# Design review: a minibinder against RadC

A phenylalanine set in a loop is the landmark of this site on the bacterial DNA repair protein RadC. The site also takes in several strand residues and a C-terminal helix that mixes charged and nonpolar side chains.

Target sequence: MILDSVRLELVTDHRFEIDMETNYAFGVECAGEIFSKKIGKSNVENVGLICLDSTNRIINYACVAIGSIESVKVSIAEIFKIALLSNSSQIIIAHNHPSGVLEITEADISLTKKIGTIAKIFDIKLIDSLIVNSKEEVLSIRENFFMEEA

Starting design, an 88-residue minibinder: SPELSPELKAKLKRRKEQGGYITWYGPPEPAKAVIARSIEKLKAFGFSEEEIREIAREVMRFNAGEADEAEVDRMMELVDEILAKRNQ

Computed backbone of the complex, before any changes:
Amino acid sequence: MILDSVRLELVTDHRFEIDMETNYAFGVECAGEIFSKKIGKSNVENVGLICLDSTNRIINYACVAIGSIESVKVSIAEIFKIALLSNSSQIIIAHNHPSGVLEITEADISLTKKIGTIAKIFDIKLIDSLIVNSKEEVLSIRENFFMEEA
Amino acid sequence: SPELSPELKAKLKRRKEQGGYITWYGPPEPAKAVIARSIEKLKAFGFSEEEIREIAREVMRFNAGEADEAEVDRMMELVDEILAKRNQ
């Protein structure tokens, strides 16, 4: 009987330039700039992931889902495979609304809560979930939740 | 601890509708320039210095968690430095 012995490895898909002074994700504007560039102008929904160390230093970016709004097939396993292999302490997720409407939907809240709960199990902090559009506008679910919970 | 007043929340909501954010991630030392810019934008919108301190404390408390109140106090020294002006 022949058995494969395997290992895990992240492979760089491509590299891209971001015109940012810093490699830290300090807030909504910093993280939003990356996501707006990567997925903001897409005419279909995408889900993006930024992996961070414990000091908010950006490790990498990944696109983890592409799909329609009603059937966005977000692979939670894909998110956490990338986050764990990146040695992330923290993550930020985002998705775009091709319509341009920046409103938080029930599906957005449900996905954010689920990812946040699973992240905690791995000792990873989901520090925000963003919505972006083609006009470089950004909506932070964390900030809306913070203002509502206060 | 006191939460933001309903009036302050409503004022923040109106600012946010114009594209303004108050959320700062992570420790404040690397974020000093972003915090300073955010404070300038809050002042320009019409927030008082006392309102800005209330907002900043709640943001930092939210970031640090309740167990790190001493850390929040240290972070607020940075906010006070940014708010301080000569010849006010």
């Amino acid at each position: 009987m022949i058995l494969d012995s395997v290992r895990l490895e992240l492979v760089t898909d491509h590299r891209f330039e971001i015109d940012m002074e810093t490699n830290y994700a300090f807030g909504v504007e910093c993280a939003g700039e990356i996501f707006s560039k990567k997925i903001g102008k897409s005419n279909v929904e995408n889900v993006g992931l930024i992996c961070l160390d414990s000091t908010n230093r950006i490790i990498n970016y990944a696109c983890v889902a592409i799909g329609s709004i009603e059937s966005v097939k977000v692979s939670i396993a894909e998110i956490f495979k990338i986050a764990l292999l990146s040695n992330s302490s923290q993550i930020i997720i985002a998705h775009n609304h091709p319509s341009g409407v920046l409103e938080i939907t029930e599906a957005d809240i449900s996905l954010t809560k689920k990812i946040g709960t699973i992240a905690k199990i791995f000792d990873i902090k989901l520090i925000d979930s963003l919505i972006v559009n083609s006009k470089e506008e950004v909506l932070s679910i964390r900030e809306n939740f913070f203002m509502e919970e206060a | 601890s006191p939460e933001l007043s309903p009036e302050l929340k409503a004022k923040l909501k109106r600012r946010k509708e114009q594209g303004g954010y108050i959320t700062w991630y992570g420790p404040p030392e690397p974020a000093k320039a972003v915090i300073a810019r955010s404070i300038e934008k809050l002042k320009a919108f019409g927030f008082s210095e006392e309102e800005i301190r209330e907002i900043a404390r709640e943001v930092m408390r939210f970031n640090a968690g309740e167990a790190d109140e001493a850390e929040v106090d240290r972070m607020m020294e940075l906010v006070d430095e940014i708010l301080a002006k000569r010849n006010q």

All structures here are computed, and each effect on binding is a judgment drawn from the modelled interface, with nothing measured. Each mutant is built on and compared with the reference, the best design so far.

## The N-terminal loop and the F26 contact

The first mutant combines E3K and A31S in the binder's loops. E3 has no persistent partner, while A31 rests on target F26. The pair is computed to be favorable and becomes the reference. K3 hydrogen-bonds to the backbone of target E149 and touches A150, and S31 stays on F26. Binder T23 also gains a hydrogen bond to target R142, and binder F62 reaches E149. Lysine plausibly suits the target's acidic tail better than glutamate, though this mutant cannot separate the substitutions.

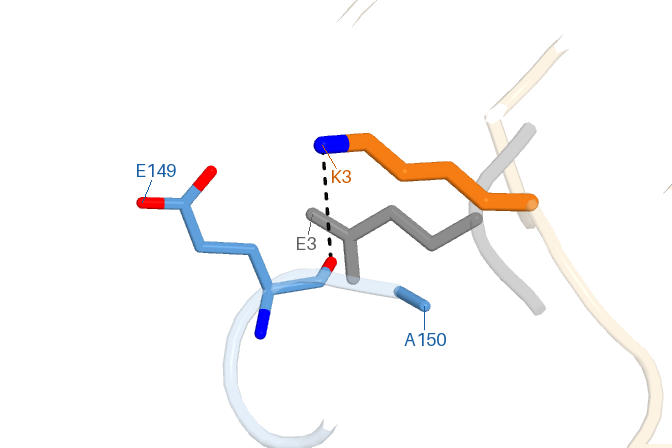
E3K beside target E149 and A150, with the old side chain gray, the new one orange and target residues blue. Throughout, dashed lines are the polar contacts of just the one model drawn; the description keeps to bonds found in a majority of the models.

## The central loop

Y25F removes a hydroxyl from the binder's central loop. Y25 lies against target F26, G27, V28, I92, I127, D128 and R142, hydrogen-bonding to D128 and, backbone to backbone, to F26. Predicted affinity decreases sharply. No reliable pose emerges, which suggests that the hydroxyl's bond to D128 helps seat the ring.

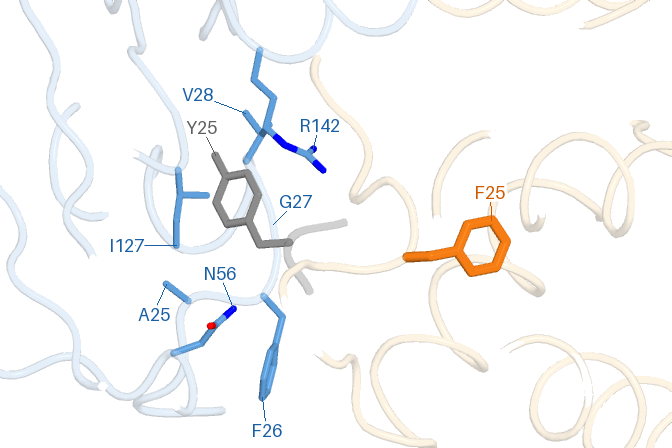
Y25F laid onto the reference pose, near target F26, V28, I127 and R142.

In the same loop, Y21H replaces a tyrosine that touches target V28, E29 and E143 and hydrogen-bonds to the V138 backbone. The substitution is predicted to diminish binding greatly, and the binder cannot be placed with confidence. The shorter histidine may be unable to reach V138 while covering V28.

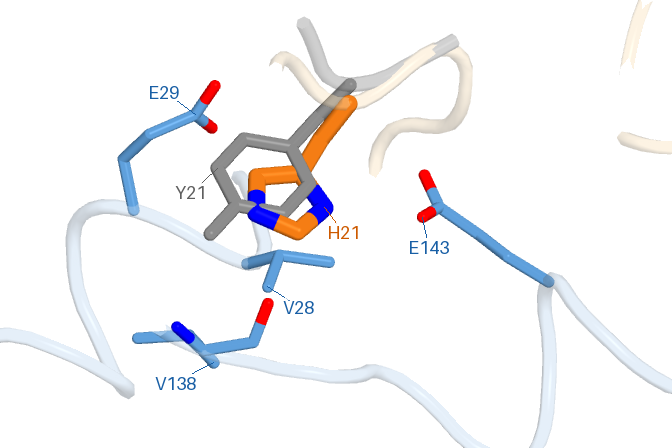
Y21H with target V28, E29, V138 and E143.

Y21S changes that tyrosine together with T23L. Binder T23 hydrogen-bonds to target R142 and E143 and contacts F146. This mutant is computed to be unfavorable. S21 bonds to E143 but gives up the tyrosine's packing and its V138 bond, while L23 keeps packing and a backbone bond to E143 without threonine's side-chain bonds. Either loss could matter, and the contacts do not explain why the penalty is milder than for Y21H.

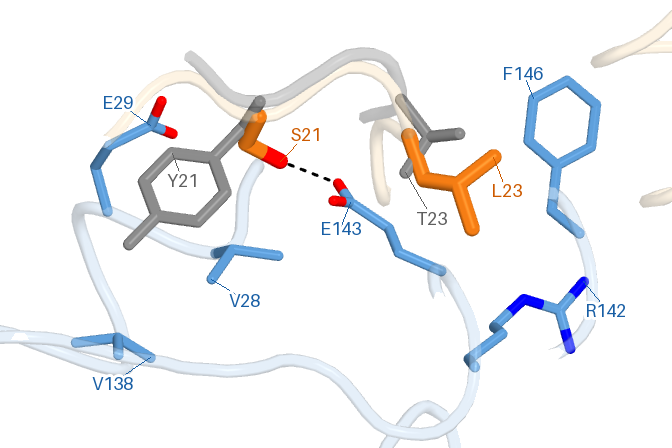
Y21S and T23L among target V28, E29, V138, R142, E143 and F146.

## The contacts around F26 and F146

S31N and F62I alter separate patches: binder S31 touches target F26, and F62, on binder helix 3, lies against target R142, F145, F146 and E149. Predicted affinity decreases steeply, leaving no dependable pose. Losing the broad aromatic face is a plausible cause, but the larger residue at 31 may contribute.

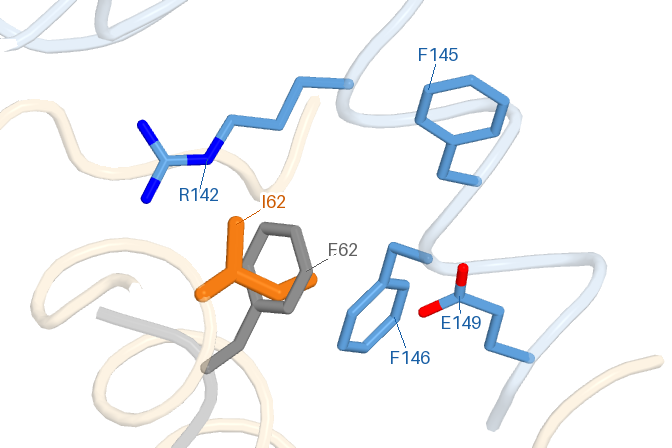
F62I facing target R142, F145, F146 and E149.

V34I in binder helix 2 comes with E58P in helix 3, where the original residues touch target F26 and F146, respectively. Together they are computed to be strongly unfavorable. The pose is uncertain. Proline could disrupt the helix and isoleucine could crowd F26, but neither is tested alone.

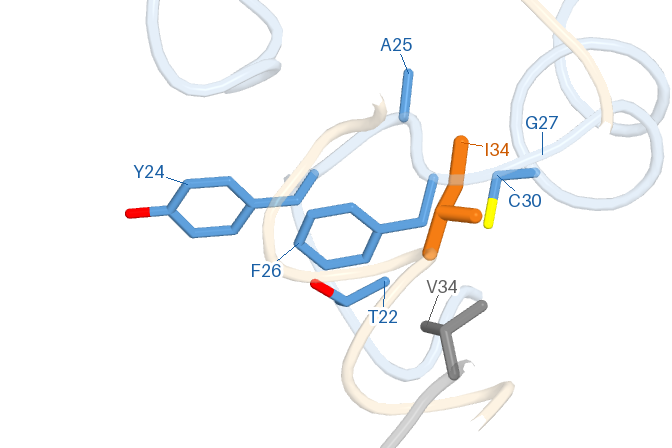
V34I laid onto the reference pose, near target Y24, A25, F26 and G27.

## The loop beside D128 and E143

T23F and Y25F put phenylalanine at two binder positions whose side chains hydrogen-bond to the target, T23 to R142 and E143, and Y25 to D128. The combination is predicted to diminish binding severely. It yields no trustworthy pose, and since Y25F alone does the same, the effect of T23F is unknown.

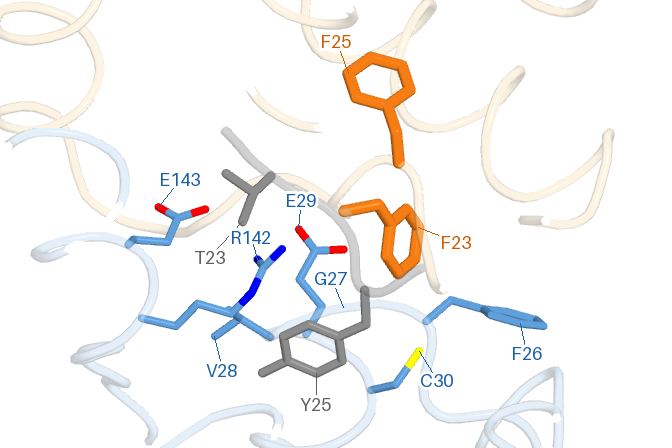
T23F and Y25F laid onto the reference pose, with target F26, V28, R142 and E143.

Y25W offers a larger ring where the binder's tyrosine sits among target F26, I92, I127 and D128. Predicted affinity decreases. W25 holds no lasting contact, and neighboring binder W24 loses its backbone bond to target R142. The indole probably fits poorly and cannot reproduce the hydroxyl's geometry.

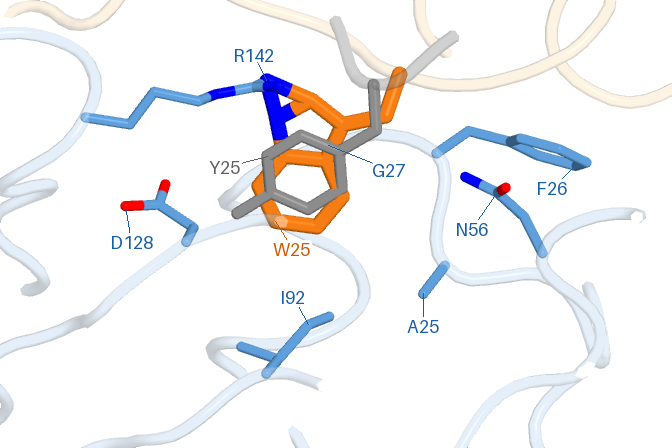
Y25W with target F26, N56, I92, D128 and R142.

## Helix 3 against the target's C-terminal helix

F62L exchanges the binder ring spanning target R142, F145, F146 and E149 for a smaller aliphatic side chain. The change is computed to be highly unfavorable. No convincing pose remains. Leucine is nonpolar and comfortable in helices, so the ring's size and flatness seem to be what counts.

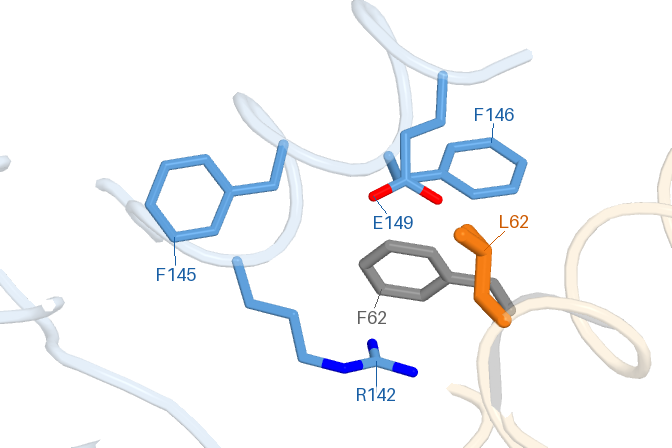
F62L laid onto the reference pose, opposite target R142, F145, F146 and E149.

F62V presents a still shorter side chain to the same patch. Predicted affinity decreases greatly, and the binder's placement is again unresolved. Valine presumably cannot cover the surface that phenylalanine does.

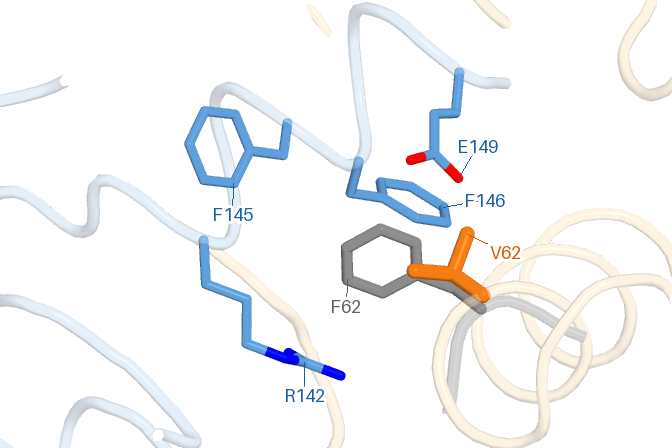
F62V laid onto the reference pose, beside target R142, F145, F146 and E149.

## Helix 1

R15F replaces an arginine on binder helix 1 that has no regular contact with the target. It is predicted to boost binding greatly and is carried into the reference. F15 makes no regular contact either, and binder T23 loses its bond to target R142, so the contacts do not explain the gain. Better packing within the binder is one untested possibility.

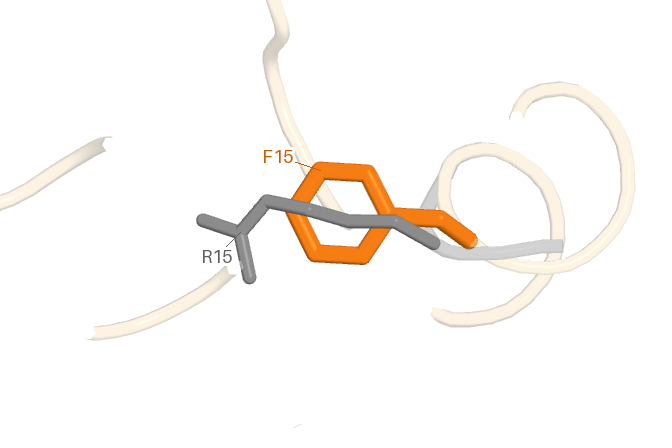
R15F, with no target residue close enough to be drawn.

## The central loop, positions 21 to 25

Y21I and Y25F replace both loop tyrosines. Binder Y21 touches target V28, E29, V138 and E143, bonding to the V138 backbone, while Y25 bonds to target F26 and D128. The mutant is computed to be very unfavorable. The binder adopts a different pose, with I21 only grazing E143 and F25 only brushing R142. This fits a role for the tyrosines in positioning the loop, although their shares cannot be separated here.

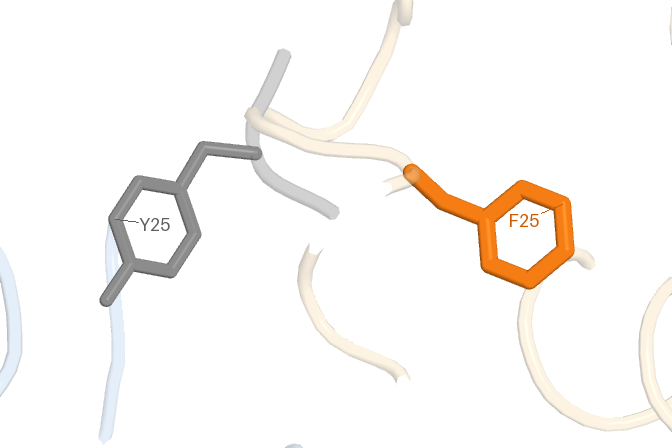
Y25F with the old binder laid onto the new pose and no target residue near enough to draw.

Y25L removes both the ring that meets target V28 and I127 and the hydroxyl that meets D128. A large decrease in predicted affinity follows, with no well-defined pose. Taken with phenylalanine and tryptophan, leucine suggests that nonpolar bulk is insufficient here.

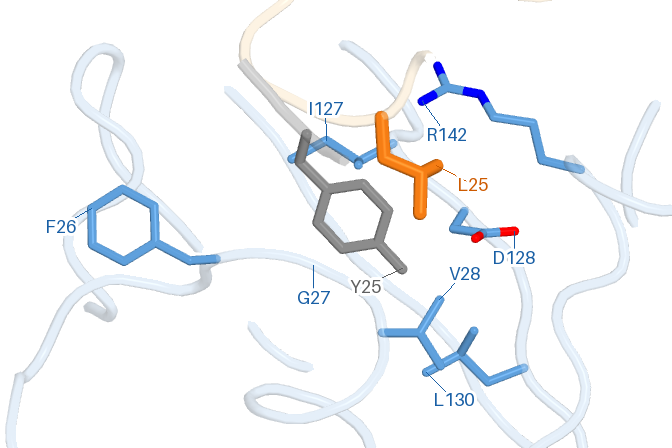
Y25L near target F26, V28, I127, D128, L130 and R142.

T23I keeps the branched shape of a threonine that contacts target E143 and F146 and bonds to E143 through both side chain and backbone. It is predicted to diminish binding strongly. I23 retains the packing and backbone bond, but the side-chain bond is gone. Binder Y21 also loses contact with E143, and binder W24 its backbone bond to target R142. The hydroxyl likely helps align the loop, though the milder penalty with Y21S and T23L, against an earlier reference, suggests that shape or context matters too.

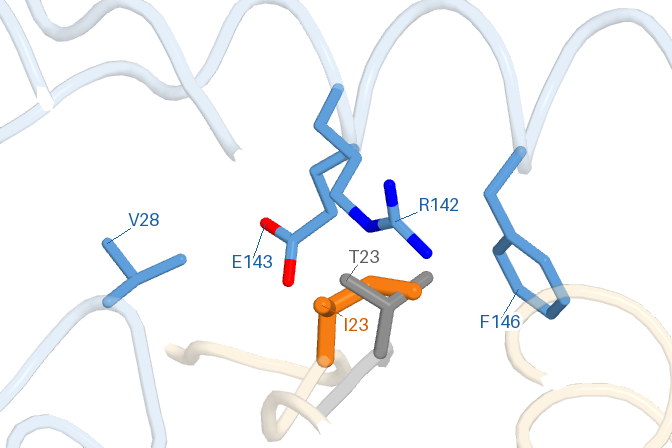
T23I with target V28, R142, E143 and F146.

I22Y enlarges a binder residue that leans on target F146 and bonds through its backbone to E143. The substitution is computed to be markedly unfavorable. No credible pose is found, perhaps because tyrosine is too long for the space beside F146.

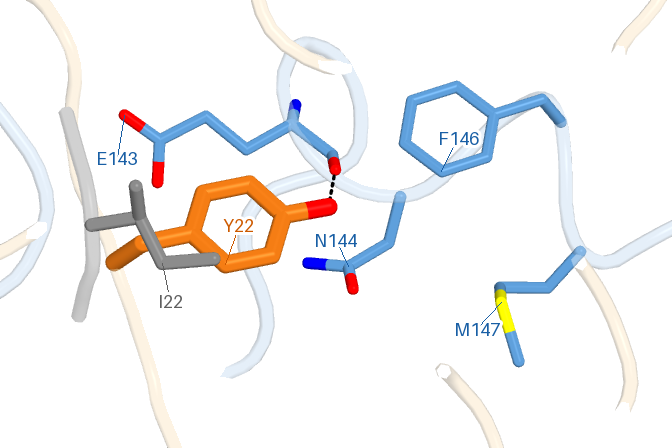
I22Y near target E143, N144, F146 and M147.

## The edges of the F146 and F26 patches

I55F places a ring on binder helix 3, where isoleucine only just reaches target F146. Predicted affinity decreases substantially. F55 does pack against F146, and binder I22 gains contact with target E143, but binder K16 loses target M147 and binder Y21 loses E143. The added bulk may shift the target helix away from established partners.

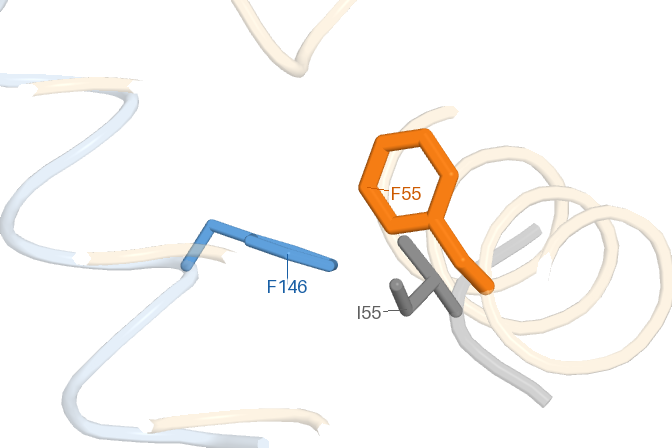
I55F next to target F146.

S31A returns the binder's loop serine, which rests on target F26, to alanine. This is predicted to boost binding, and the mutant becomes the reference. A31 touches the same residue, and its methyl group probably suits the aromatic ring better than a hydroxyl does. By inference, the first mutant's gain came from E3K.

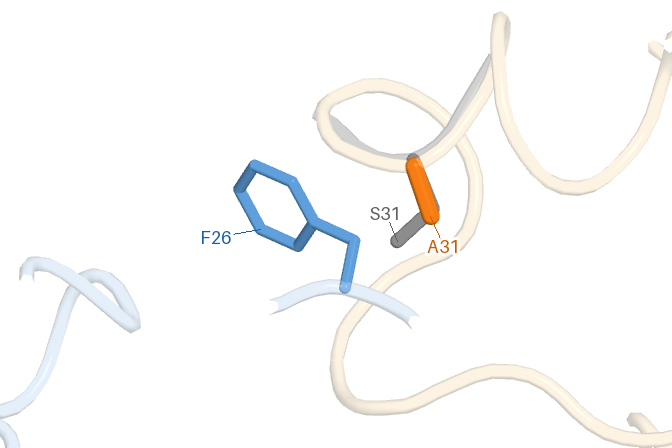
S31A against target F26.

## The whole interface

The best design of the series differs from the start by E3K and R15F. Its modelled interface is confident, and its predicted binding is far better than the starting design's.

Final sequence: SPKLSPELKAKLKRFKEQGGYITWYGPPEPAKAVIARSIEKLKAFGFSEEEIREIAREVMRFNAGEADEAEVDRMMELVDEILAKRNQ

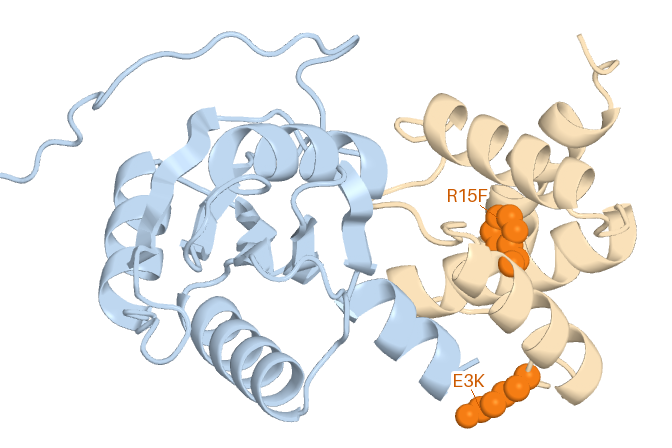
The final complex, with the target pale blue, the binder pale orange and the E3K and R15F side chains as orange spheres.

The predictions favor a central loop that combines packing with well-placed hydroxyls: binder Y25 toward target D128, Y21 toward the V138 backbone and T23 toward E143. Against the target's C-terminal helix they favor phenylalanine at binder position 62 and compact isoleucines at 22 and 55. They also prefer alanine at 31 against target F26, probably lysine at 3 near the acidic tail, and phenylalanine at 15, away from direct contact.

They argue against stripping the loop's hydroxyls, resizing its tyrosines, trading F62 for an aliphatic residue or crowding target F146 with extra rings. Proline in helix 3 is also suspect, although it appears only alongside another substitution.